# Nanobody design notes: bacterial helix-turn-helix protein

Target, a helix-turn-helix protein from Bacteria (possibly one domain of it): MAEDIRKLFGKNLRKIRGAQKISQEELAFRCGLHRTYVSSVERGERNISLENIQKLAEALEVSMKDLIPEE

Starting nanobody (VHH), numbered sequentially along the chain: QVQLQESGGGLVQAGGSLRLSCAASGSIFSRYATGWYRQAPGKEREFVAAIFDDGGTDYADSVKGRFTISRDNAKNTVYLQMNSLKPEDTAVYYCAVAQWTGTLNLYWGQGTQVTVSS

This is the structural model for those sequences.
Amino acid sequence: MAEDIRKLFGKNLRKIRGAQKISQEELAFRCGLHRTYVSSVERGERNISLENIQKLAEALEVSMKDLIPEE
Amino acid sequence: QVQLQESGGGLVQAGGSLRLSCAASGSIFSRYATGWYRQAPGKEREFVAAIFDDGGTDYADSVKGRFTISRDNAKNTVYLQMNSLKPEDTAVYYCAVAQWTGTLNLYWGQGTQVTVSS
């Protein structure tokens, strides 16, 4: 069965953030989001909005397309 | 443009307290977060605390229960009350502002030294 898109997004976010060695707290601060929100997104517990995807992408200096999981 | 001025650093004995201030000047938009980071010699900069536009706060586990971040909107000033200080809290403390205006704007202060002696 296909994995939940929220979980796929969260795994991809964690991978990209981890590769840049940025903590959840620092990413959250840059986005104006609480760390618990970022943590929840990475665990696949949130249906993230397009606006918040844009904030994450800018904070990580990647494109929004990089954050969207491929299949 | 946002300019940040930290103050309140200094030398204090272990168990003591200090209050850091971060005064912001310039054009400040309503939707922003203010945070404190610190960097000890030979270590990477680390997150300490943040206060968000909605009044919510985040703390690093190492300071939770000892440090309190607060904001005085009338003075455009954010405070970090540091209690029960330990030698491992010794670092340069930096104020930072992150604001979203359609794009991310990130501003840093020049830092203030905090030294905790045993």

Every structure and binding effect here is computed; none is measured.

## L104F

The swap is at position 104 in CDR3. The binder's Leu104 packs against the target's Arg30, Glu58 and Ala59, and its backbone hydrogen-bonds to Glu58.

Relative to the template, L104F is predicted to bind worse, so Leu104 stays. The model gives no trustworthy placement for Phe104, so its contacts can't be read. A likely reason is size: a bulky, flat ring may not fit where the leucine sits.

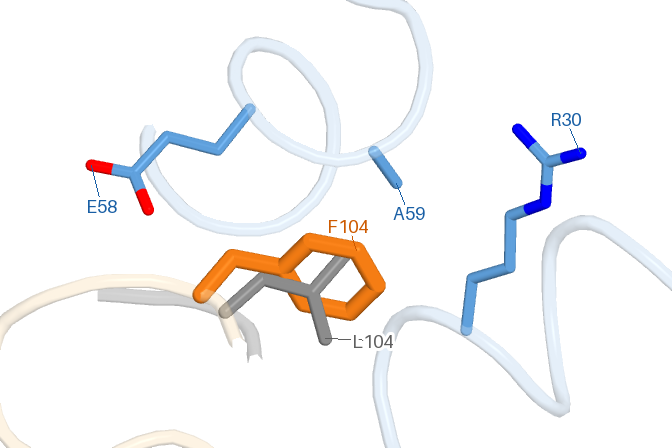
L104F close-up, with the old side chain gray, the new one orange and target residues Arg30, Glu58 and Ala59 blue. Only one of the repeated predictions is pictured each time, with dashes for its possible hydrogen bonds; the discussion ignores those that don't recur across predictions.

## G35Y

Gly35 is at the end of CDR1. With no side chain of its own, it makes only marginal contact with the target's Phe29. The swap puts a large aromatic residue there.

The binder is changed by G35Y, and what is predicted for binding is a severe impairment. The template keeps its glycine. Tyr35 has no reliable modelled pose; the probable problem is that this tight spot has no room for a big side chain.

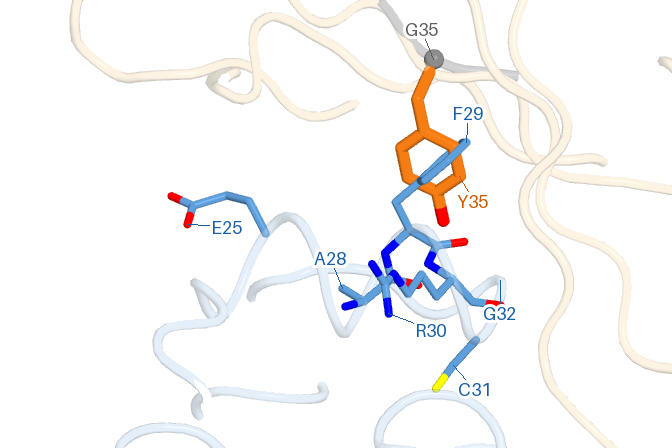
G35Y laid onto the earlier design's pose, with target residues including Phe29, Arg30 and Gly32 drawn.

## G35D

The same glycine, still only grazing the target's Phe29, is now swapped for a smaller, negatively charged residue.

What G35D is predicted to do to binding is weaken it greatly, and the template is again unchanged. The modelled position of Asp35 is too uncertain to interpret. Asp brings a charge close to the nonpolar Phe29, but since Tyr also fares badly here, the simpler inference is that position 35 tolerates little beyond glycine.

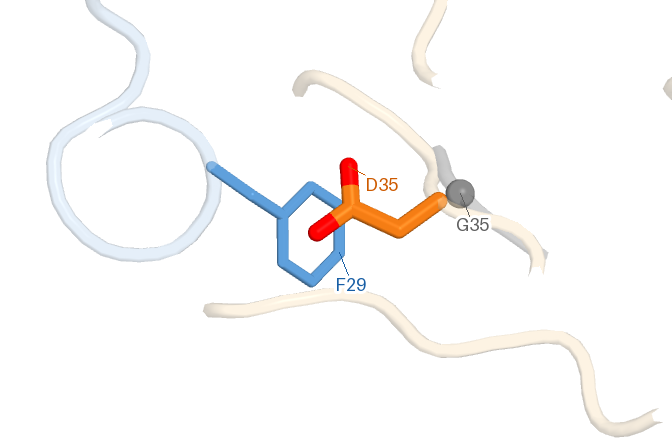
G35D laid onto the earlier design's pose, with the target's Phe29 drawn.

## D58F

Asp58 is in CDR2. Its side chain hydrogen-bonds to the backbone of the target's Arg35 and also packs against that residue. The swap replaces a small acid with a large nonpolar ring.

Put simply, D58F is predicted to make this binder stick to the target more tightly. Phe58 joins the template. It rests on the target's Glu25, while the binder's Tyr37 gains a hydrogen bond to Glu26. Phe47 moves from Glu25 to Phe29, and Phe52 gives up Gly32 and Leu33 but picks up Ala28. Removing a negative charge from the neighborhood of Glu25 probably helps.

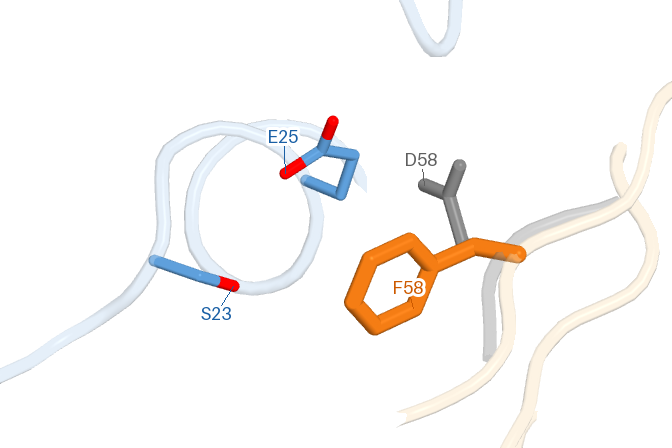
D58F with the old binder laid onto the new pose, and target residues Ser23 and Glu25 drawn.

## Y32N

Tyr32 is in CDR1 and has no lasting contact with the target. The swap trades its aromatic ring for a small polar side chain.

Note: Y32N is expected to leave the complex with the target essentially unchanged. It brings no gain, so the template keeps Tyr32. Asn32 doesn't settle against the target either, which fits a position that sits outside the working interface.

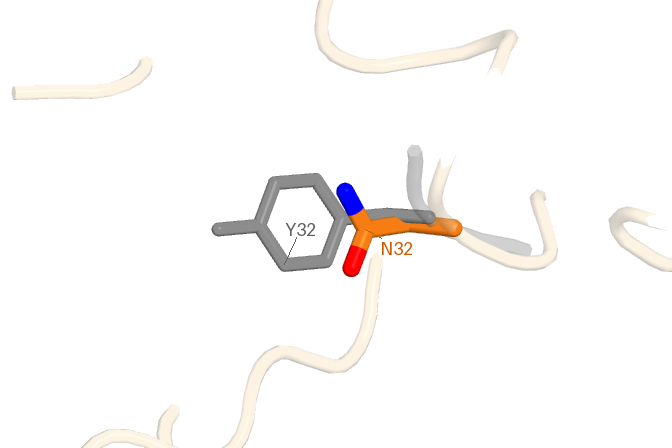
Y32N close-up, with no target residue near enough to be drawn.

## F52L

Phe52 is in CDR2. In the current template it packs against the target's Ala28, Phe29 and Arg35. The swap keeps the side chain nonpolar but makes it smaller and removes the ring.

Relative to the template, F52L is predicted to bind better, and Leu52 is carried forward. It packs against Gly32, Leu33 and His34 instead. Around it, the binder's Phe47 regains Glu25, Ala50 reaches Phe29 and Phe58 reaches Ala28. The slimmer side chain may let these neighbors settle closer to the target.

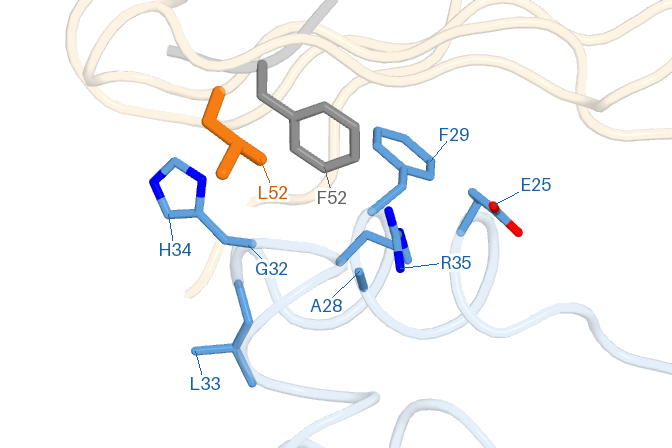
F52L close-up, with target residues including Phe29, Leu33, His34 and Arg35 drawn.

## D54G

Asp54, also in CDR2, hydrogen-bonds to the target's His34. Gly has no side chain with which to do the same.

The binder is changed by D54G, and the expected consequence for binding is impairment. Asp54 stays in the template. Gly54 makes no lasting contact with the target, so the lost hydrogen bond to His34 is the likely cause.

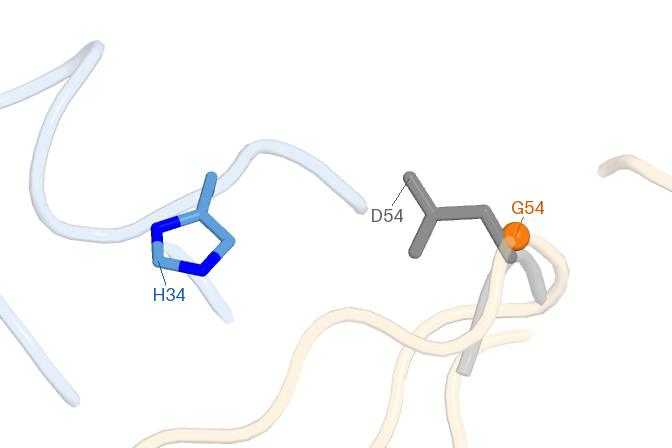
D54G close-up, with the target's His34 drawn.

## A50V

Ala50 sits at the start of CDR2 and packs against the target's Phe29. The swap keeps the residue nonpolar and adds a little bulk.

What A50V is predicted to do to binding is weaken it greatly, so the template holds on to Ala50. No dependable pose emerges for Val50. The likely reading is crowding: even a modest increase in size may be too much against Phe29.

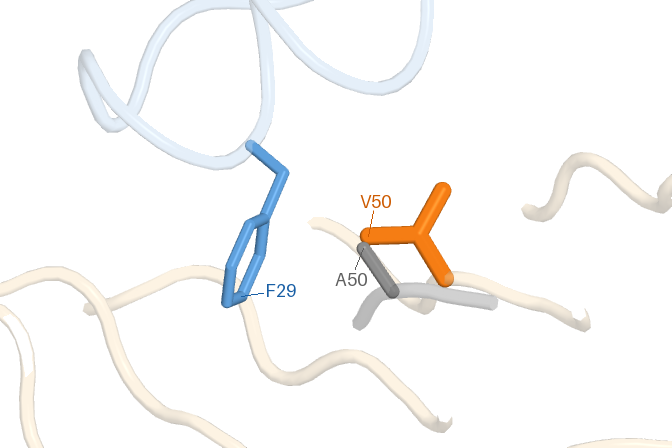
A50V close-up, with the target's Phe29 drawn.

## D54L

This swap returns to Asp54 and its hydrogen bond to the target's His34, this time with a larger, nonpolar replacement.

Put simply, D54L is predicted to make this binder stick to the target far less tightly. The template is unchanged. Leu54 finds no stable partner on the target. As with Gly54, the bond to His34 is gone, and a greasy side chain left without a partner probably adds to the cost.

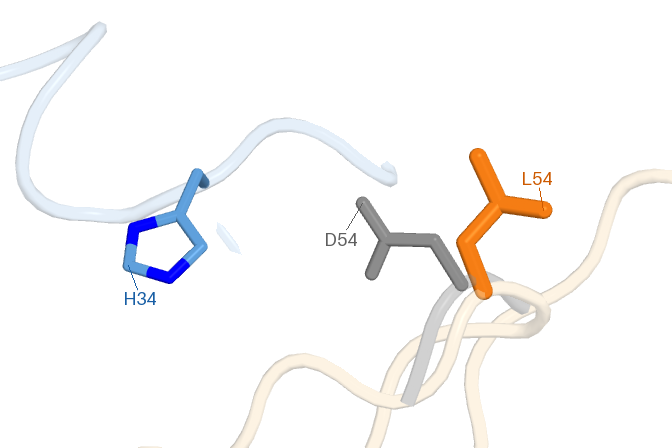
D54L close-up, with the target's His34 drawn.

## L52I

Leu52 packs against the target's Gly32, Leu33 and His34. Ile has the same number of atoms, but branches closer to the backbone.

Note: L52I is expected to weaken the complex with the target substantially, and Leu52 remains. Ile52 still packs against Gly32 and His34 but loses Leu33. With size and polarity matched, the difference in shape is the likeliest explanation.

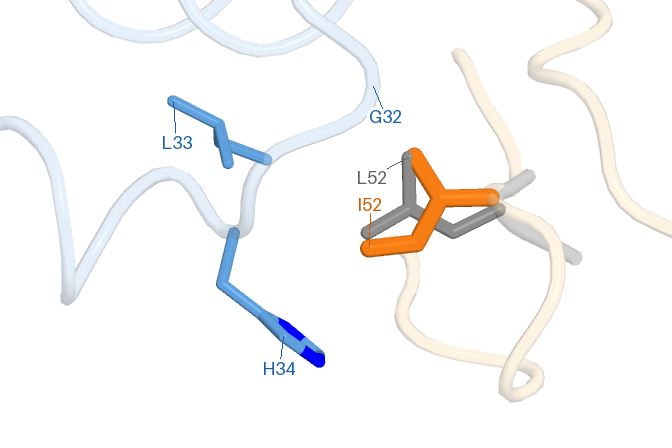
L52I close-up, with target residues Gly32, Leu33 and His34 drawn.

## L52Q

At the same position, and against the same packing on the target's Gly32, Leu33 and His34, this swap brings in a side chain of similar length that is polar.

Relative to the template, L52Q is predicted to bind much worse, and it is not kept. Gln52 makes hydrogen bonds to the backbone of Leu33 and to His34, while the binder's Ala96 loses its contact with Phe29. The new bonds apparently don't repay the loss of nonpolar packing.

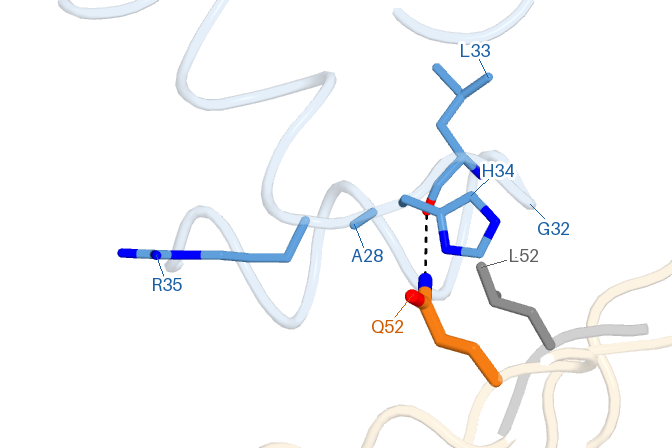
L52Q close-up, with target residues including Ala28, Leu33, His34 and Arg35 drawn.

## L52Y

Here Leu52, with its packing on the target's Gly32, Leu33 and His34, gives way to a large aromatic residue carrying a hydroxyl group.

The binder is changed by L52Y, and the predicted result for binding is impairment. The template keeps Leu52. Tyr52 packs against Ala28, Phe29 and Arg35 and hydrogen-bonds to the backbone of Glu25. The binder's Trp100 gains contact with Glu51, but Phe47 loses Glu25, Ala50 loses Phe29 and Phe58 loses Ala28. The bulky ring probably displaces its neighbors.

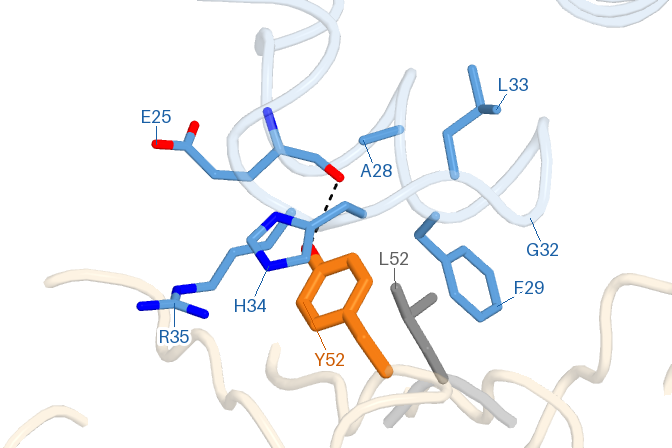
L52Y close-up, with target residues including Glu25, Phe29, Leu33 and Arg35 drawn.

## A98L

Ala98 is in CDR3 and packs against the target's Phe29 and Arg30. The swap offers a larger nonpolar side chain at the same point.

What A98L is predicted to do to binding is weaken it greatly, so Ala98 stays. Leu98 can't be placed with any confidence. Since the residue remains nonpolar, the added bulk is the natural suspect.

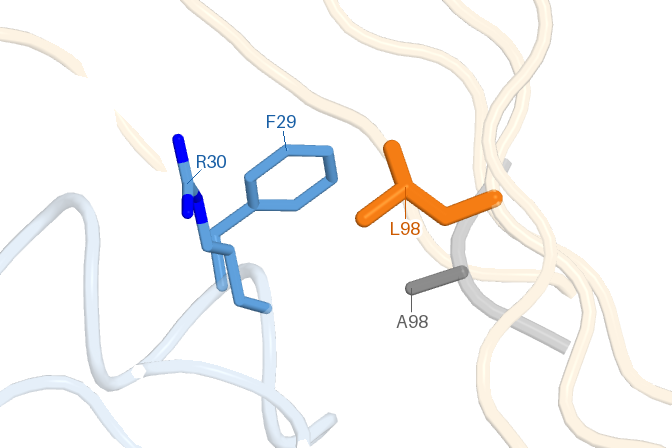
A98L close-up, with target residues Phe29 and Arg30 drawn.

## L52V

Leu52 and its contacts with the target's Gly32, Leu33 and His34 come up again, now with a shorter nonpolar side chain that branches next to the backbone.

Put simply, L52V is predicted to make this binder stick to the target far less tightly, and the template doesn't change. The pose of Val52 is unclear. Its shorter reach and different branching probably make it a poor stand-in for leucine.

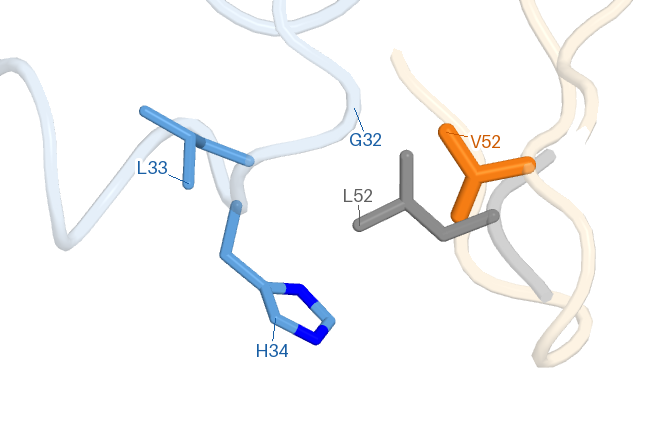
L52V close-up, with target residues Gly32, Leu33 and His34 drawn.

## F58Y

In the current template, Phe58 packs against the target's Glu25, Ala28, Phe29, His34 and Arg35. The swap keeps the ring and adds a hydroxyl group.

Note: F58Y is expected to weaken the complex with the target severely. Phe58 stays. Tyr58 gains hydrogen bonds to His34 and to the backbone of Arg35, and the binder's Tyr37 gains one to Arg30. However, Tyr58 no longer packs against Ala28 or Phe29, and Leu52 loses Gly32 and Leu33. The lost nonpolar contact probably outweighs the added bonds.

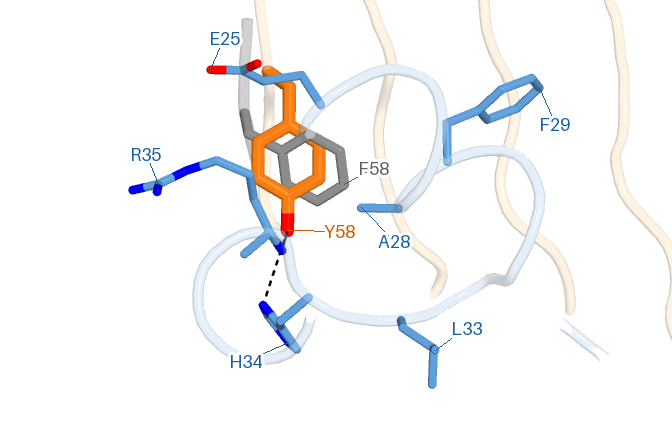
F58Y close-up, with target residues including Glu25, Phe29, His34 and Arg35 drawn.

## A33P

Ala33, in CDR1, packs against the target's Phe29. The swap introduces a rigid ring that restricts the backbone.

Relative to the template, A33P is predicted to bind worse, and Ala33 is retained. Pro33 keeps Phe29 and adds Gly32, and the binder's Trp100 gains Cys31. These contacts don't explain the loss; strain in the loop from proline's rigidity is one possibility.

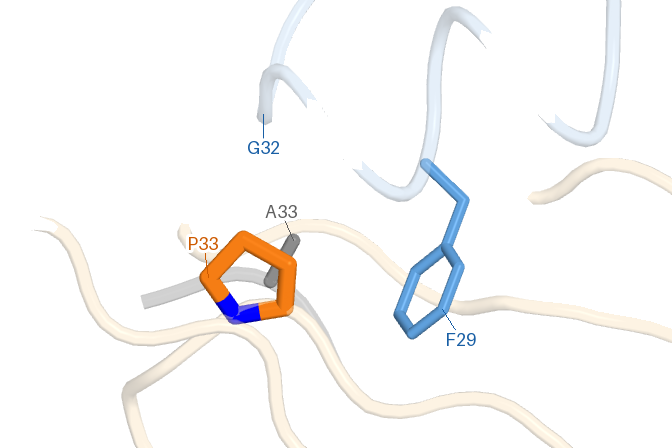
A33P close-up, with target residues Phe29 and Gly32 drawn.

## G56P

Gly56, in CDR2, comes only marginally close to the target's His34. The swap exchanges the most flexible residue for the most rigid.

The binder is changed by G56P, and the predicted consequence for binding is impairment. The template keeps Gly56. Pro56 does pack against His34, but Leu52 loses Leu33. A stiffer loop may hold Leu52 in a less favorable place.

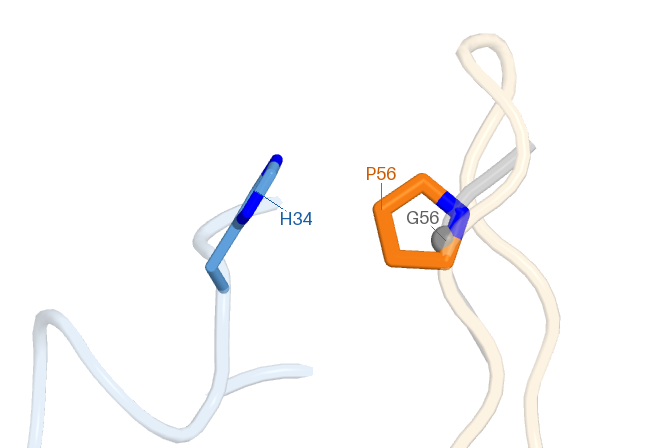
G56P close-up, with the target's His34 drawn.

## A50I

Ala50, which packs against the target's Phe29, is swapped for a nonpolar residue larger than valine.

What A50I is predicted to do to binding is weaken it greatly, and the template stays as it is. The model can't settle on a pose for Ile50. As with Val50, excess bulk beside Phe29 is the probable cause.

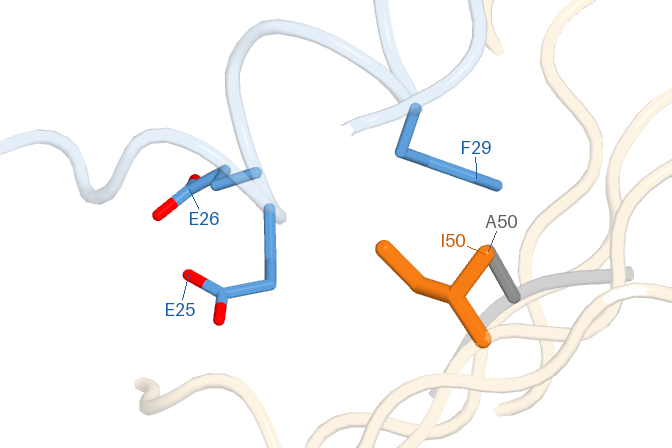
A50I close-up, with target residues Glu25, Glu26 and Phe29 drawn.

## A33K

Ala33 packs against the target's Phe29. Here it is swapped for a long, positively charged side chain.

Put simply, A33K is predicted to make this binder stick to the target far less tightly, and Ala33 stays. Lys33 has no pose worth interpreting. A long, charged side chain is probably a poor match for a close nonpolar contact with Phe29.

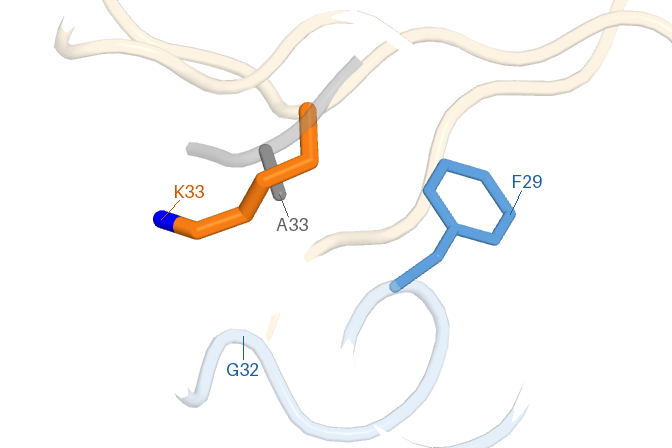
A33K close-up, with target residues Phe29 and Gly32 drawn.

## Overall best design

The overall best is the starting nanobody with D58F + F52L. It is predicted to bind far better than the start, with moderate confidence in the modelled interface.

Final sequence: QVQLQESGGGLVQAGGSLRLSCAASGSIFSRYATGWYRQAPGKEREFVAAILDDGGTFYADSVKGRFTISRDNAKNTVYLQMNSLKPEDTAVYYCAVAQWTGTLNLYWGQGTQVTVSS

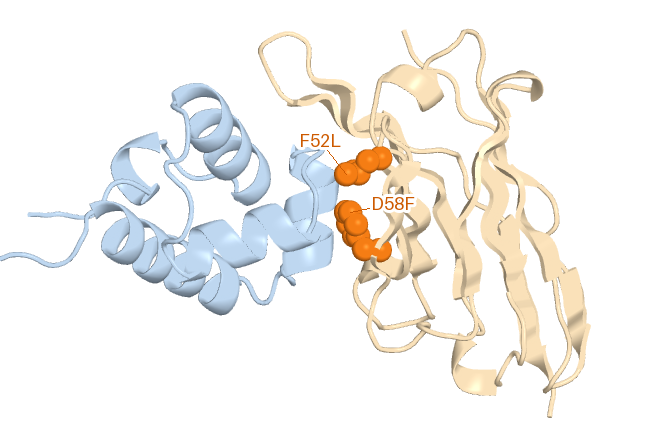
The whole final complex, with the target pale blue, the binder pale orange and the side chains that differ from the start shown as orange spheres.

## What this target wants from a binder

The predictions favor a binder that closes neatly around the target's Phe29. Small residues suit the positions beside it: Ala33, Ala50 and Ala98 are each predicted to lose binding in every swap tried, and Gly35 tolerates neither Tyr nor Asp. Extra bulk is the main thing to avoid here, though several of these variants have no clear pose, so crowding remains an inference.

CDR2 needs more specific side chains. Position 52 favors leucine, which is nonpolar and reaches Gly32, Leu33 and His34; aromatic, polar and differently branched replacements all fare worse in the predictions. Position 58 favors Phe, which spreads over Glu25, Ala28, Phe29, His34 and Arg35. Asp is poorer there, perhaps because of its charge near Glu25, and Tyr's extra hydroxyl doesn't help. Position 54 favors Asp for its hydrogen bond to His34, and Gly56 is better left flexible than replaced by proline.

In CDR3, Leu104 is preferred to Phe against Glu58 and Ala59. Trp100 and Thr103 also contact this end of the target, but no swap tests them. Tyr32 lies outside the contact area, and changing it to Asn is predicted to matter little.

A broader lesson is that a new hydrogen bond is not automatically a gain: at positions 52 and 58, polar replacements form them and are still predicted to be weaker, apparently because nonpolar packing is lost.